Trying substitutions in a minibinder against a DUF1599 protein

The target is a DUF1599 domain-containing protein, or possibly one domain of it: MVEQNNNGCCEYANKYIFEIRHLADMIECKDNATFVSSLREDFGKLGLFSSAANFLRLMYEIRASSEDKETLRNHISVMAMEALLTLSWYIVSDYNDIIGSQIELFKTKNKRYGNAFSECFSKDGYPYAFGHLQEKINRICSLLTLNEDAKEEPVIDSYKDLLGYCILTLIEIK

The starting design is a helical minibinder of 70 residues: SEEEKEETLDQEEALLKKMVDAYQEEGPKKIAKALIKELIEFIEEQAENVSPERKARAEELVAEVEEIIS

Computed backbone of the complex, before any changes:
Amino acid sequence: MVEQNNNGCCEYANKYIFEIRHLADMIECKDNATFVSSLREDFGKLGLFSSAANFLRLMYEIRASSEDKETLRNHISVMAMEALLTLSWYIVSDYNDIIGSQIELFKTKNKRYGNAFSECFSKDGYPYAFGHLQEKINRICSLLTLNEDAKEEPVIDSYKDLLGYCILTLIEIK
Amino acid sequence: SEEEKEETLDQEEALLKKMVDAYQEEGPKKIAKALIKELIEFIEEQAENVSPERKARAEELVAEVEEIIS
């Protein structure tokens, strides 16, 4: 029933909204030490490649910190912030507008598919979530290291997917 | 596994080559140099976990890049 789904859906959606909007709070905090490459707007394509390299490093750190929830949350938040800010630069869009569109995309998918990520996470744990992160990072690296320029749409979609899986993973840590 | 470590190193090297190309073509070289050095450090760390032959190739690339950005 839509009303029953909305009650559980509202709680899950509220968690998603909280986590993704918390990224904006972290970005706006000048003293936030976890704010890594978010101000790369003046470096052009080099910043795009650098963000992908940072995802590889962060994925290593994420796997290494799976037993320390605070460290794990920090690494995933940094990955999410990097993805969000690189995307903001790449499509020339305010990161708050991107947050809004990601929230709407989540709501649409949640109505269609329910809490599938959470259900799979409850069965398979961090390996399930980290597999999704790794898959998107590999896709980004593949697209960005082509001999020819990658099409913008697959790059945009891959960064959006990575951001989305970061948020979904953050929900599951607490 | 050793194969996964080499695959990651391959990805990092491919990205390094792209970053060097961008460095040479696009501008703000001071910030770009710092970003390239950051990736070099990660490559050197990862190279300790692969075969000596693979490590030697990574070190050759790093030396070449360091000369370019010097």
């Amino acid at each position: 029933m839509v009303e029953q789904n909305n009650n559980g859906c509202c709680e899950y959606a509220n968690k998603y909204i909280f986590e993704i909007r918390h990224l904006a709070d972290m970005i706006e905090c000048k003293d936030n030490a976890t704010f890594v490459s978010s101000l790369r707007e003046d470096f052009g394509k080099l910043g795009l490649f650098s963000s992908a390299a940072n995802f590889l490093r962060l994925m290593y750190e994420i796997r290494a910190s799976s037993e320390d929830k605070e460290t794990l949350r920090n690494h995933i938040s940094v990955m999410a912030m990097e993805a969000l800010l690189t995307l903001s630069w790449y499509i020339v869009s305010d990161y708050n507008d991107i947050i809004g569109s990601q929230i709407e995309l989540f709501k649409t998918k949640n109505k269609r598919y329910g809490n599938a990520f959470s259900e799979c996470f409850s069965k398979d744990g961090y390996p399930y979530a980290f597999g999704h992160l790794q898959e998107k990072i590999n896709r980004i690296c593949s697209l960005l290291t082509l001999n020819e320029d990658a099409k913008e749409e697959p790059v945009i979609d891959s960064y959006k997917d990575l951001l989305g899986y970061c948020i979904l993973t953050l929900i599951e840590i607490k | 596994s050793e194969e996964e470590k080499e695959e990651t190193l391959d990805q990092e090297e491919a990205l390094l080559k792209k970053m060097v190309d961008a460095y040479q073509e696009e501008g703000p070289k001071k910030i770009a140099k710092a970003l390239i050095k950051e990736l070099i450090e990660f490559i050197e760390e990862q190279a300790e976990n692969v075969s000596p032959e693979r490590k030697a190739r990574a070190e050759e690339l790093v030396a070449e890049v360091e000369e370019i950005i010097s």

The site is mostly helical. It runs from the target's Ser37 to Arg63, including a loop from Glu41 to Gly44, and takes in a helical patch from Asn138 to Thr145. The binder meets it with its first two helices. Every structure and outcome here is computed, so the binding effects, however plausible, remain predictions. Each trial alters the running best, and target residues are always identified as the target's.

What happens with glutamine in place of Leu15 and aspartate in place of Phe42?

Result: Predicted affinity falls sharply, and the variant cannot be placed reliably. In the starting design, Leu15 on the first helix nestles among the target's Phe49, Ala52, Ala53 and Thr145, while Phe42 on the second lies against the target's Arg57. Burying a polar amide in that greasy patch is probably costly, though the aspartate may share the blame.

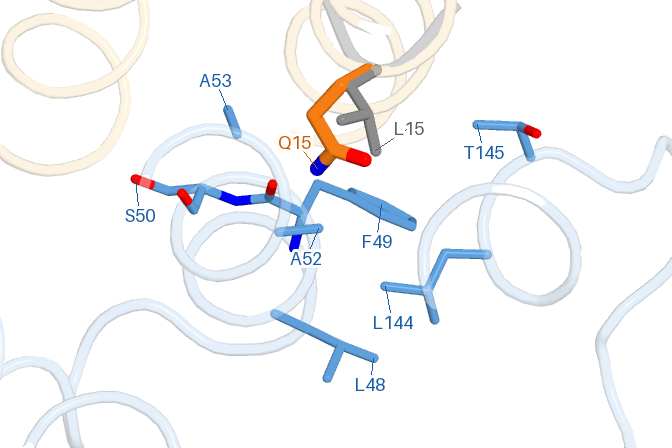
Glutamine in place of Leu15, overlaid on the earlier pose near the target's Phe49, Ala52 and Thr145, with the old side chain gray, the new one orange and target residues blue. In every panel, a dashed line is a polar contact in that particular model; the text counts only contacts that most of the models share.

How about phenylalanine in place of Leu15 and proline in place of Tyr23?

Result: This is expected to be a far weaker binder, with no dependable binding geometry. Phenylalanine keeps position 15 hydrophobic but may be too bulky. Tyr23 only grazes the target's Leu46, yet a proline there could disrupt the first helix.

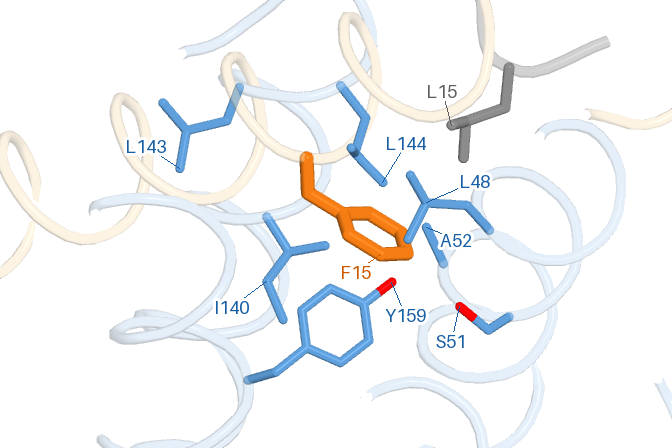
Phenylalanine in place of Leu15, overlaid on the earlier pose near the target's Leu48, Ala52 and Leu144.

What comes of leucine in place of Ala32 and arginine in place of Leu39?

Result: Predicted binding is greatly reduced, and the placement becomes uncertain. On the second helix, Ala32 touches the target's Leu46 and Leu39 covers the target's Ala53. Leucine may crowd the first spot, while arginine brings positive charge toward the target's Arg57.

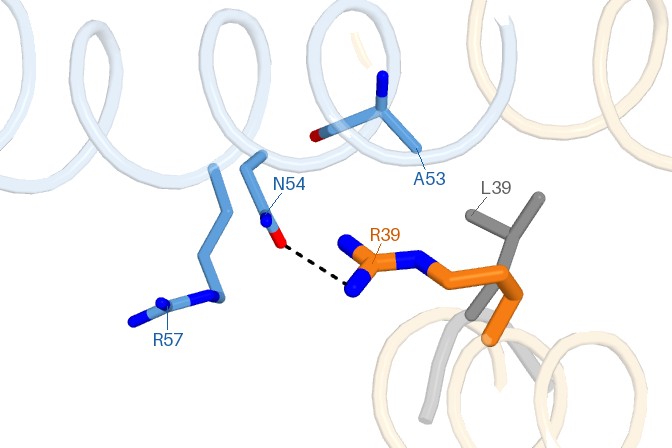
Arginine in place of Leu39, with the target's Ala53, Asn54 and Arg57.

What about aspartate in place of Lys18 and tyrosine in place of Phe42?

Result: The variant is far inferior by the score, and no convincing complex emerges. Lys18 lies along the target's Phe49 and Thr145 and hydrogen-bonds to the backbone of the target's Leu146. Aspartate lacks both the long carbon chain and the donor group, a plausible cause, although tyrosine's added hydroxyl is not tested alone.

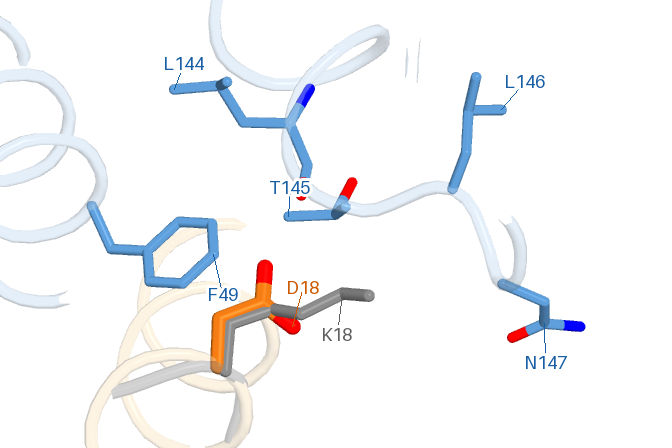
Aspartate in place of Lys18, overlaid on the earlier pose near the target's Phe49, Thr145 and Leu146.

How does the design fare with aspartate in place of Glu26 and arginine in place of Ala32?

Result: Predicted affinity falls steeply, leaving the binder's position unresolved. Glu26, late in the first helix, hydrogen-bonds to the backbone of the target's Lys45, which the shorter aspartate might not reach. Arginine puts a long, charged side chain where a methyl group meets the target's Leu46.

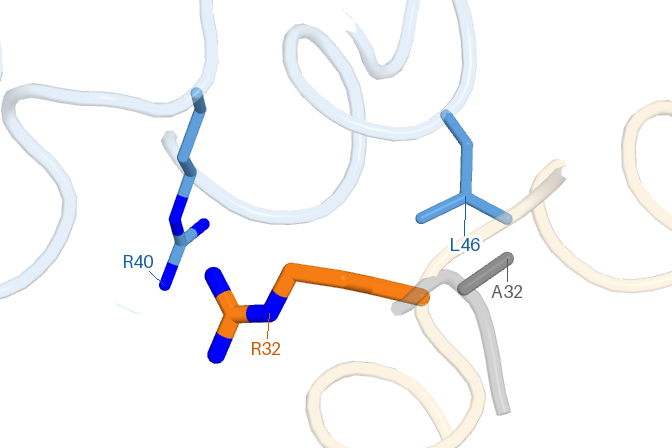
Arginine in place of Ala32, overlaid on the earlier pose near the target's Arg40 and Leu46.

What follows from phenylalanine in place of Ala22 and serine in place of Phe42?

Result: A much weaker binder is expected, and its docking is unreliable. Ala22 sits against the target's Lys45, Leu46 and Phe49, where a rigid ring may not fit. Serine also removes most of the surface that Phe42 offers the target's Arg57.

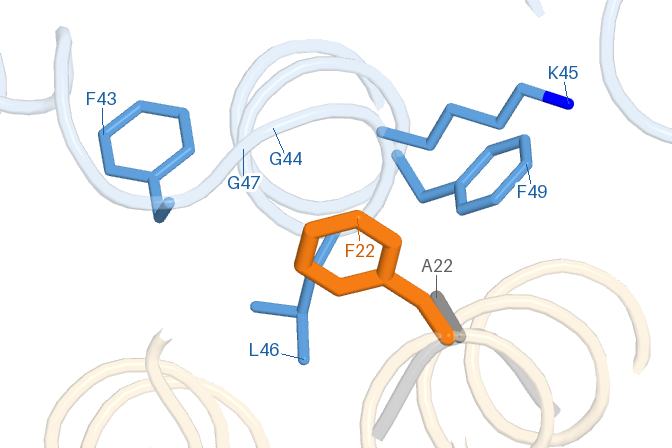
Phenylalanine in place of Ala22, overlaid on the earlier pose near the target's Lys45, Leu46 and Phe49.

What does methionine do in place of both Tyr23 and Phe42?

Result: Predicted binding is reduced. Met23 makes no lasting contact, while Met42 still meets the target's Arg57 and adds the target's Ala53. Leu35 gains the target's Ser50, but Ala22 leaves the target's Phe49 and Lys18 loses its hydrogen bond. A flexible chain may replace a flat ring imperfectly at either position.

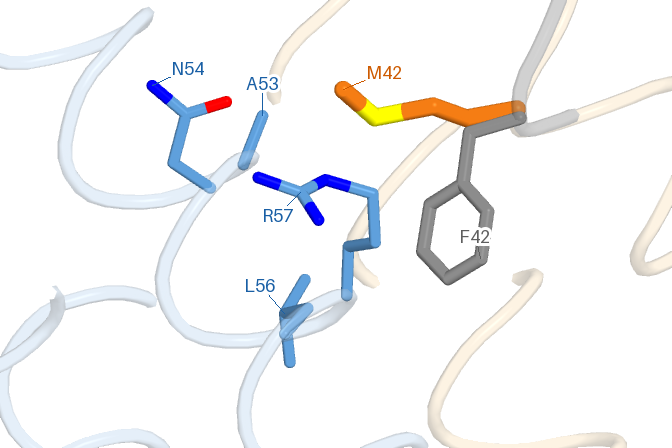
Methionine in place of Phe42, with the target's Ala53, Leu56 and Arg57.

And glutamate in place of Ala22, with tyrosine in place of Glu26?

Result: Predicted binding is essentially unchanged, so the starting design remains the running best. Glu22 keeps alanine's contacts with the target's Lys45, Leu46 and Phe49, suggesting room for a flexible side chain. Tyr26 does not engage the target. The hydrogen bonds from positions 26 and 18 disappear, as does Ala32's contact, so none looks indispensable.

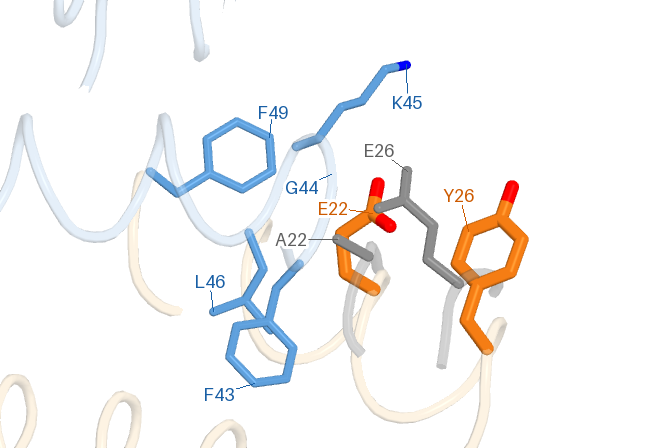
Glutamate in place of Ala22 and tyrosine in place of Glu26, with the target's Lys45, Leu46 and Phe49.

What is the effect of glycine in place of Glu26 and leucine in place of Ile31?

Result: By the score this is markedly inferior, with no trustworthy arrangement of the chains. The old contacts explain little: Ile31, early in the second helix, has no regular target partner, and the previous variant manages without Glu26's hydrogen bond. Glycine may instead loosen the end of the first helix.

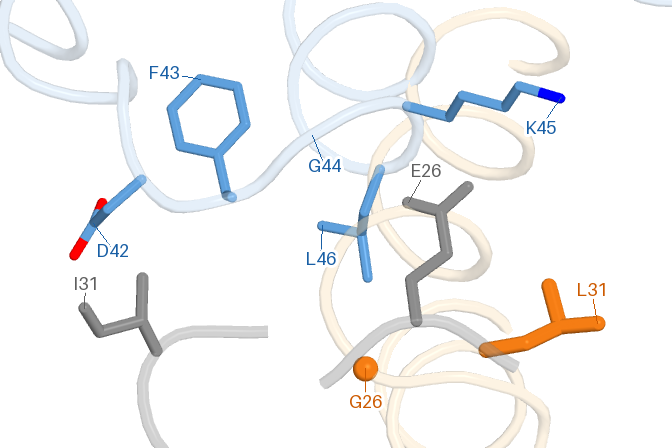
Leucine in place of Ile31 and glycine in place of Glu26, overlaid on the earlier pose near the target's Asp42, Phe43 and Lys45.

What happens with asparagine in place of Ala14 and valine in place of Ala32?

Result: Predicted affinity falls a long way, and the binding mode is undetermined. Ala14, on the first helix, rests against the target's Thr145, and Ala32 against the target's Leu46. Both replacements are larger and less helix-friendly, so crowding or weakened helices could be responsible.

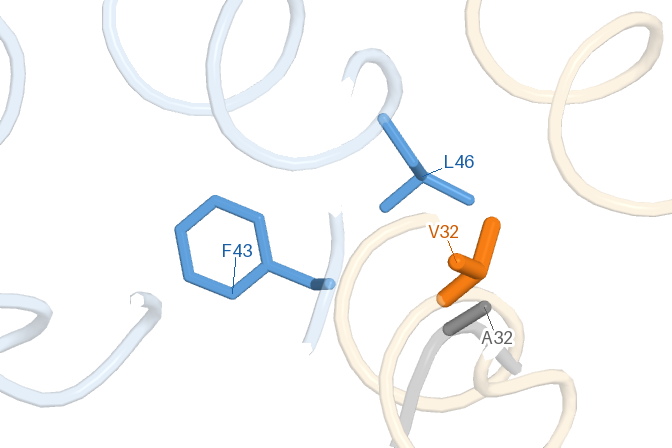
Valine in place of Ala32, overlaid on the earlier pose near the target's Phe43 and Leu46.

How about glycine in place of Ala14 and isoleucine in place of Ala32?

Result: The variant is expected to be a far weaker binder, again without a credible placement. Glycine removes the methyl group facing the target's Thr145, and isoleucine adds bulk by the target's Leu46. Every enlargement of Ala32 has accompanied a large predicted loss, suggesting tight space, though each comes with a second substitution.

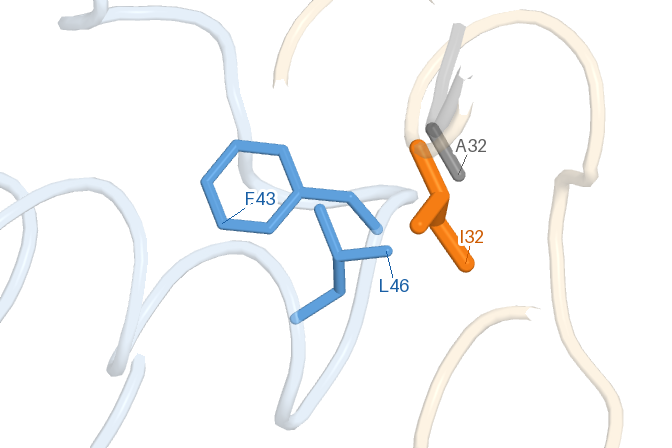
Isoleucine in place of Ala32, overlaid on the earlier pose near the target's Phe43 and Leu46.

What comes of alanine in place of Lys5 and histidine in place of Ile31?

Result: Predicted affinity rises, and this variant becomes the running best. Position 5, early in the first helix, stays clear of the target before and after. Unlike isoleucine, His31 lies against the target's Asp42 and hydrogen-bonds to it through the binder's backbone. Leu35 trades the target's Phe43 for Ser50, while Lys18's hydrogen bond and Ala32's contact lapse. A polar residue may suit this acidic loop better, but the alanine could also contribute.

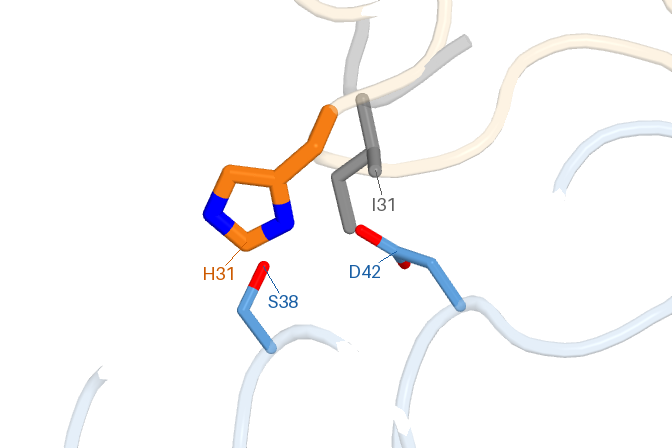
Histidine in place of Ile31, with the target's Ser38 and Asp42.

What about isoleucine in place of Glu4 and leucine in place of Lys18?

Result: Against the new running best, predicted binding is reduced. Position 4 remains off the interface, and Leu18 keeps lysine's contacts with the target's Phe49 and Thr145. Ala32 regains the target's Leu46, but Gln11 loses its hydrogen bond to the target's Asn138. That loss may matter, as may exposing greasy side chains where charged ones stood.

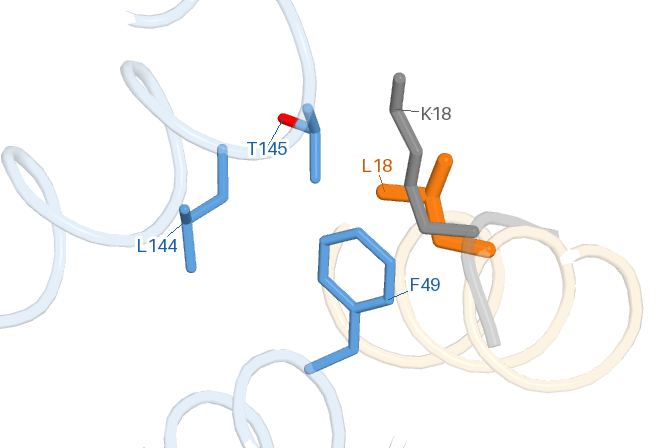
Leucine in place of Lys18, with the target's Phe49, Leu144 and Thr145.

How does the design fare with arginine in place of Leu35 and leucine in place of Gln46?

Result: Predicted binding is improved, and both substitutions join Ala5 and His31 in the running best. On the second helix, Arg35 keeps leucine's contacts with the target's Leu46 and Ser50, adds the target's Gly47, and hydrogen-bonds to the backbone of the target's Ser38. Its carbon chain can pack while its tip finds a polar partner.

The binder's Leu46 gives up glutamine's hydrogen bond to the target's Tyr60 but stays against that residue. Thr8 now meets the same tyrosine and Glu12 reaches the target's Ala53 and Leu56, although His31's hydrogen bond goes. Broader packing may explain the gain, which cannot be assigned to either substitution alone.

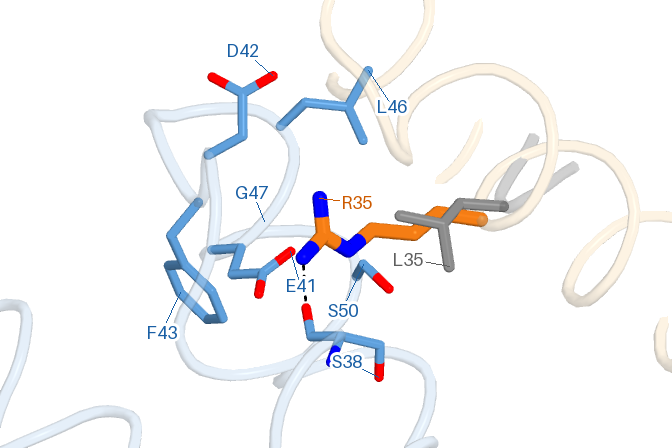
Arginine in place of Leu35, with the target's Ser38, Leu46, Gly47 and Ser50.

What follows from valine in place of Glu12 and asparagine in place of Met19?

Result: Predicted affinity falls sharply. On the first helix, Val12 keeps the target's Leu56 but loses the target's Ala53. Asn19 still touches the target's Leu46 and Phe49, and replaces methionine's packing on the target's Ser50 with a hydrogen bond. Lys18 and Arg35 gain hydrogen bonds too, while Glu26 leaves the target's Lys45. The new bonds probably cannot repay the loss of methionine's hydrophobic bulk, though valine may also hurt.

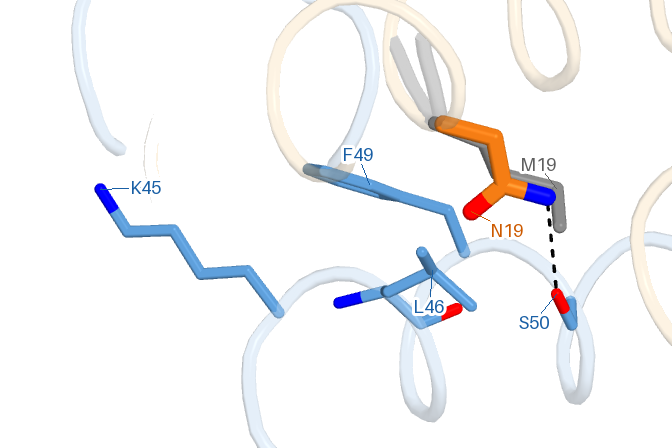
Asparagine in place of Met19, with the target's Leu46, Phe49 and Ser50.

The overall best carries Ala5, His31, Arg35 and Leu46, and is far superior to the start by the score: SEEEAEETLDQEEALLKKMVDAYQEEGPKKHAKARIKELIEFIEELAENVSPERKARAEELVAEVEEIIS

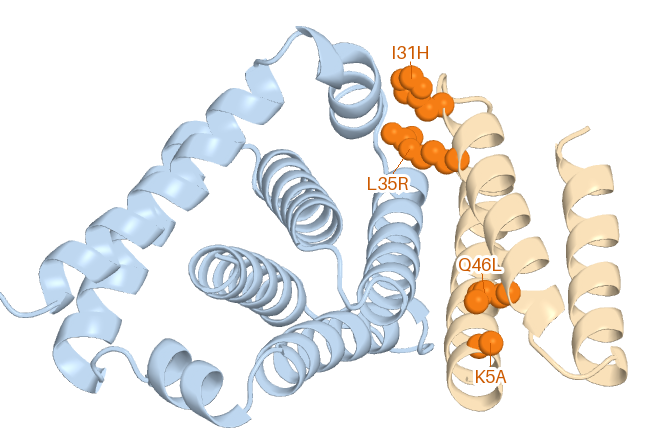
The final complex, with the target pale blue, the binder pale orange and side chains that differ from the start as orange spheres.

In its confidently modelled interface, Ala5 also reaches the target's Tyr60, and His31 now rests on the target's Ser38. Between the binder's helices, Lys29 and Lys30 form salt bridges with the target's Asp42 and Glu41, respectively.

Since every trial pairs substitutions, lessons about single positions are inferences. The predictions favor a hydrophobic center, with the binder's Leu15, Met19, Ile36 and Leu39 covering the target's Leu46, Phe49, Ala52 and Ala53. They favor alanine at binder positions 14 and 32, alanine or a flexible side chain at 22, and lysine at 18, with Gln11 bonding to the target's Asn138. At one edge they favor the binder's Phe42 and Leu46 against the target's Tyr60. At the other they favor polar or basic residues, His31 and Arg35, near the target's Ser38 and acidic loop. They argue against polar residues in the center, extra bulk at 15 or 32, proline or glycine within the first helix, and trading hydrophobic packing for hydrogen bonds.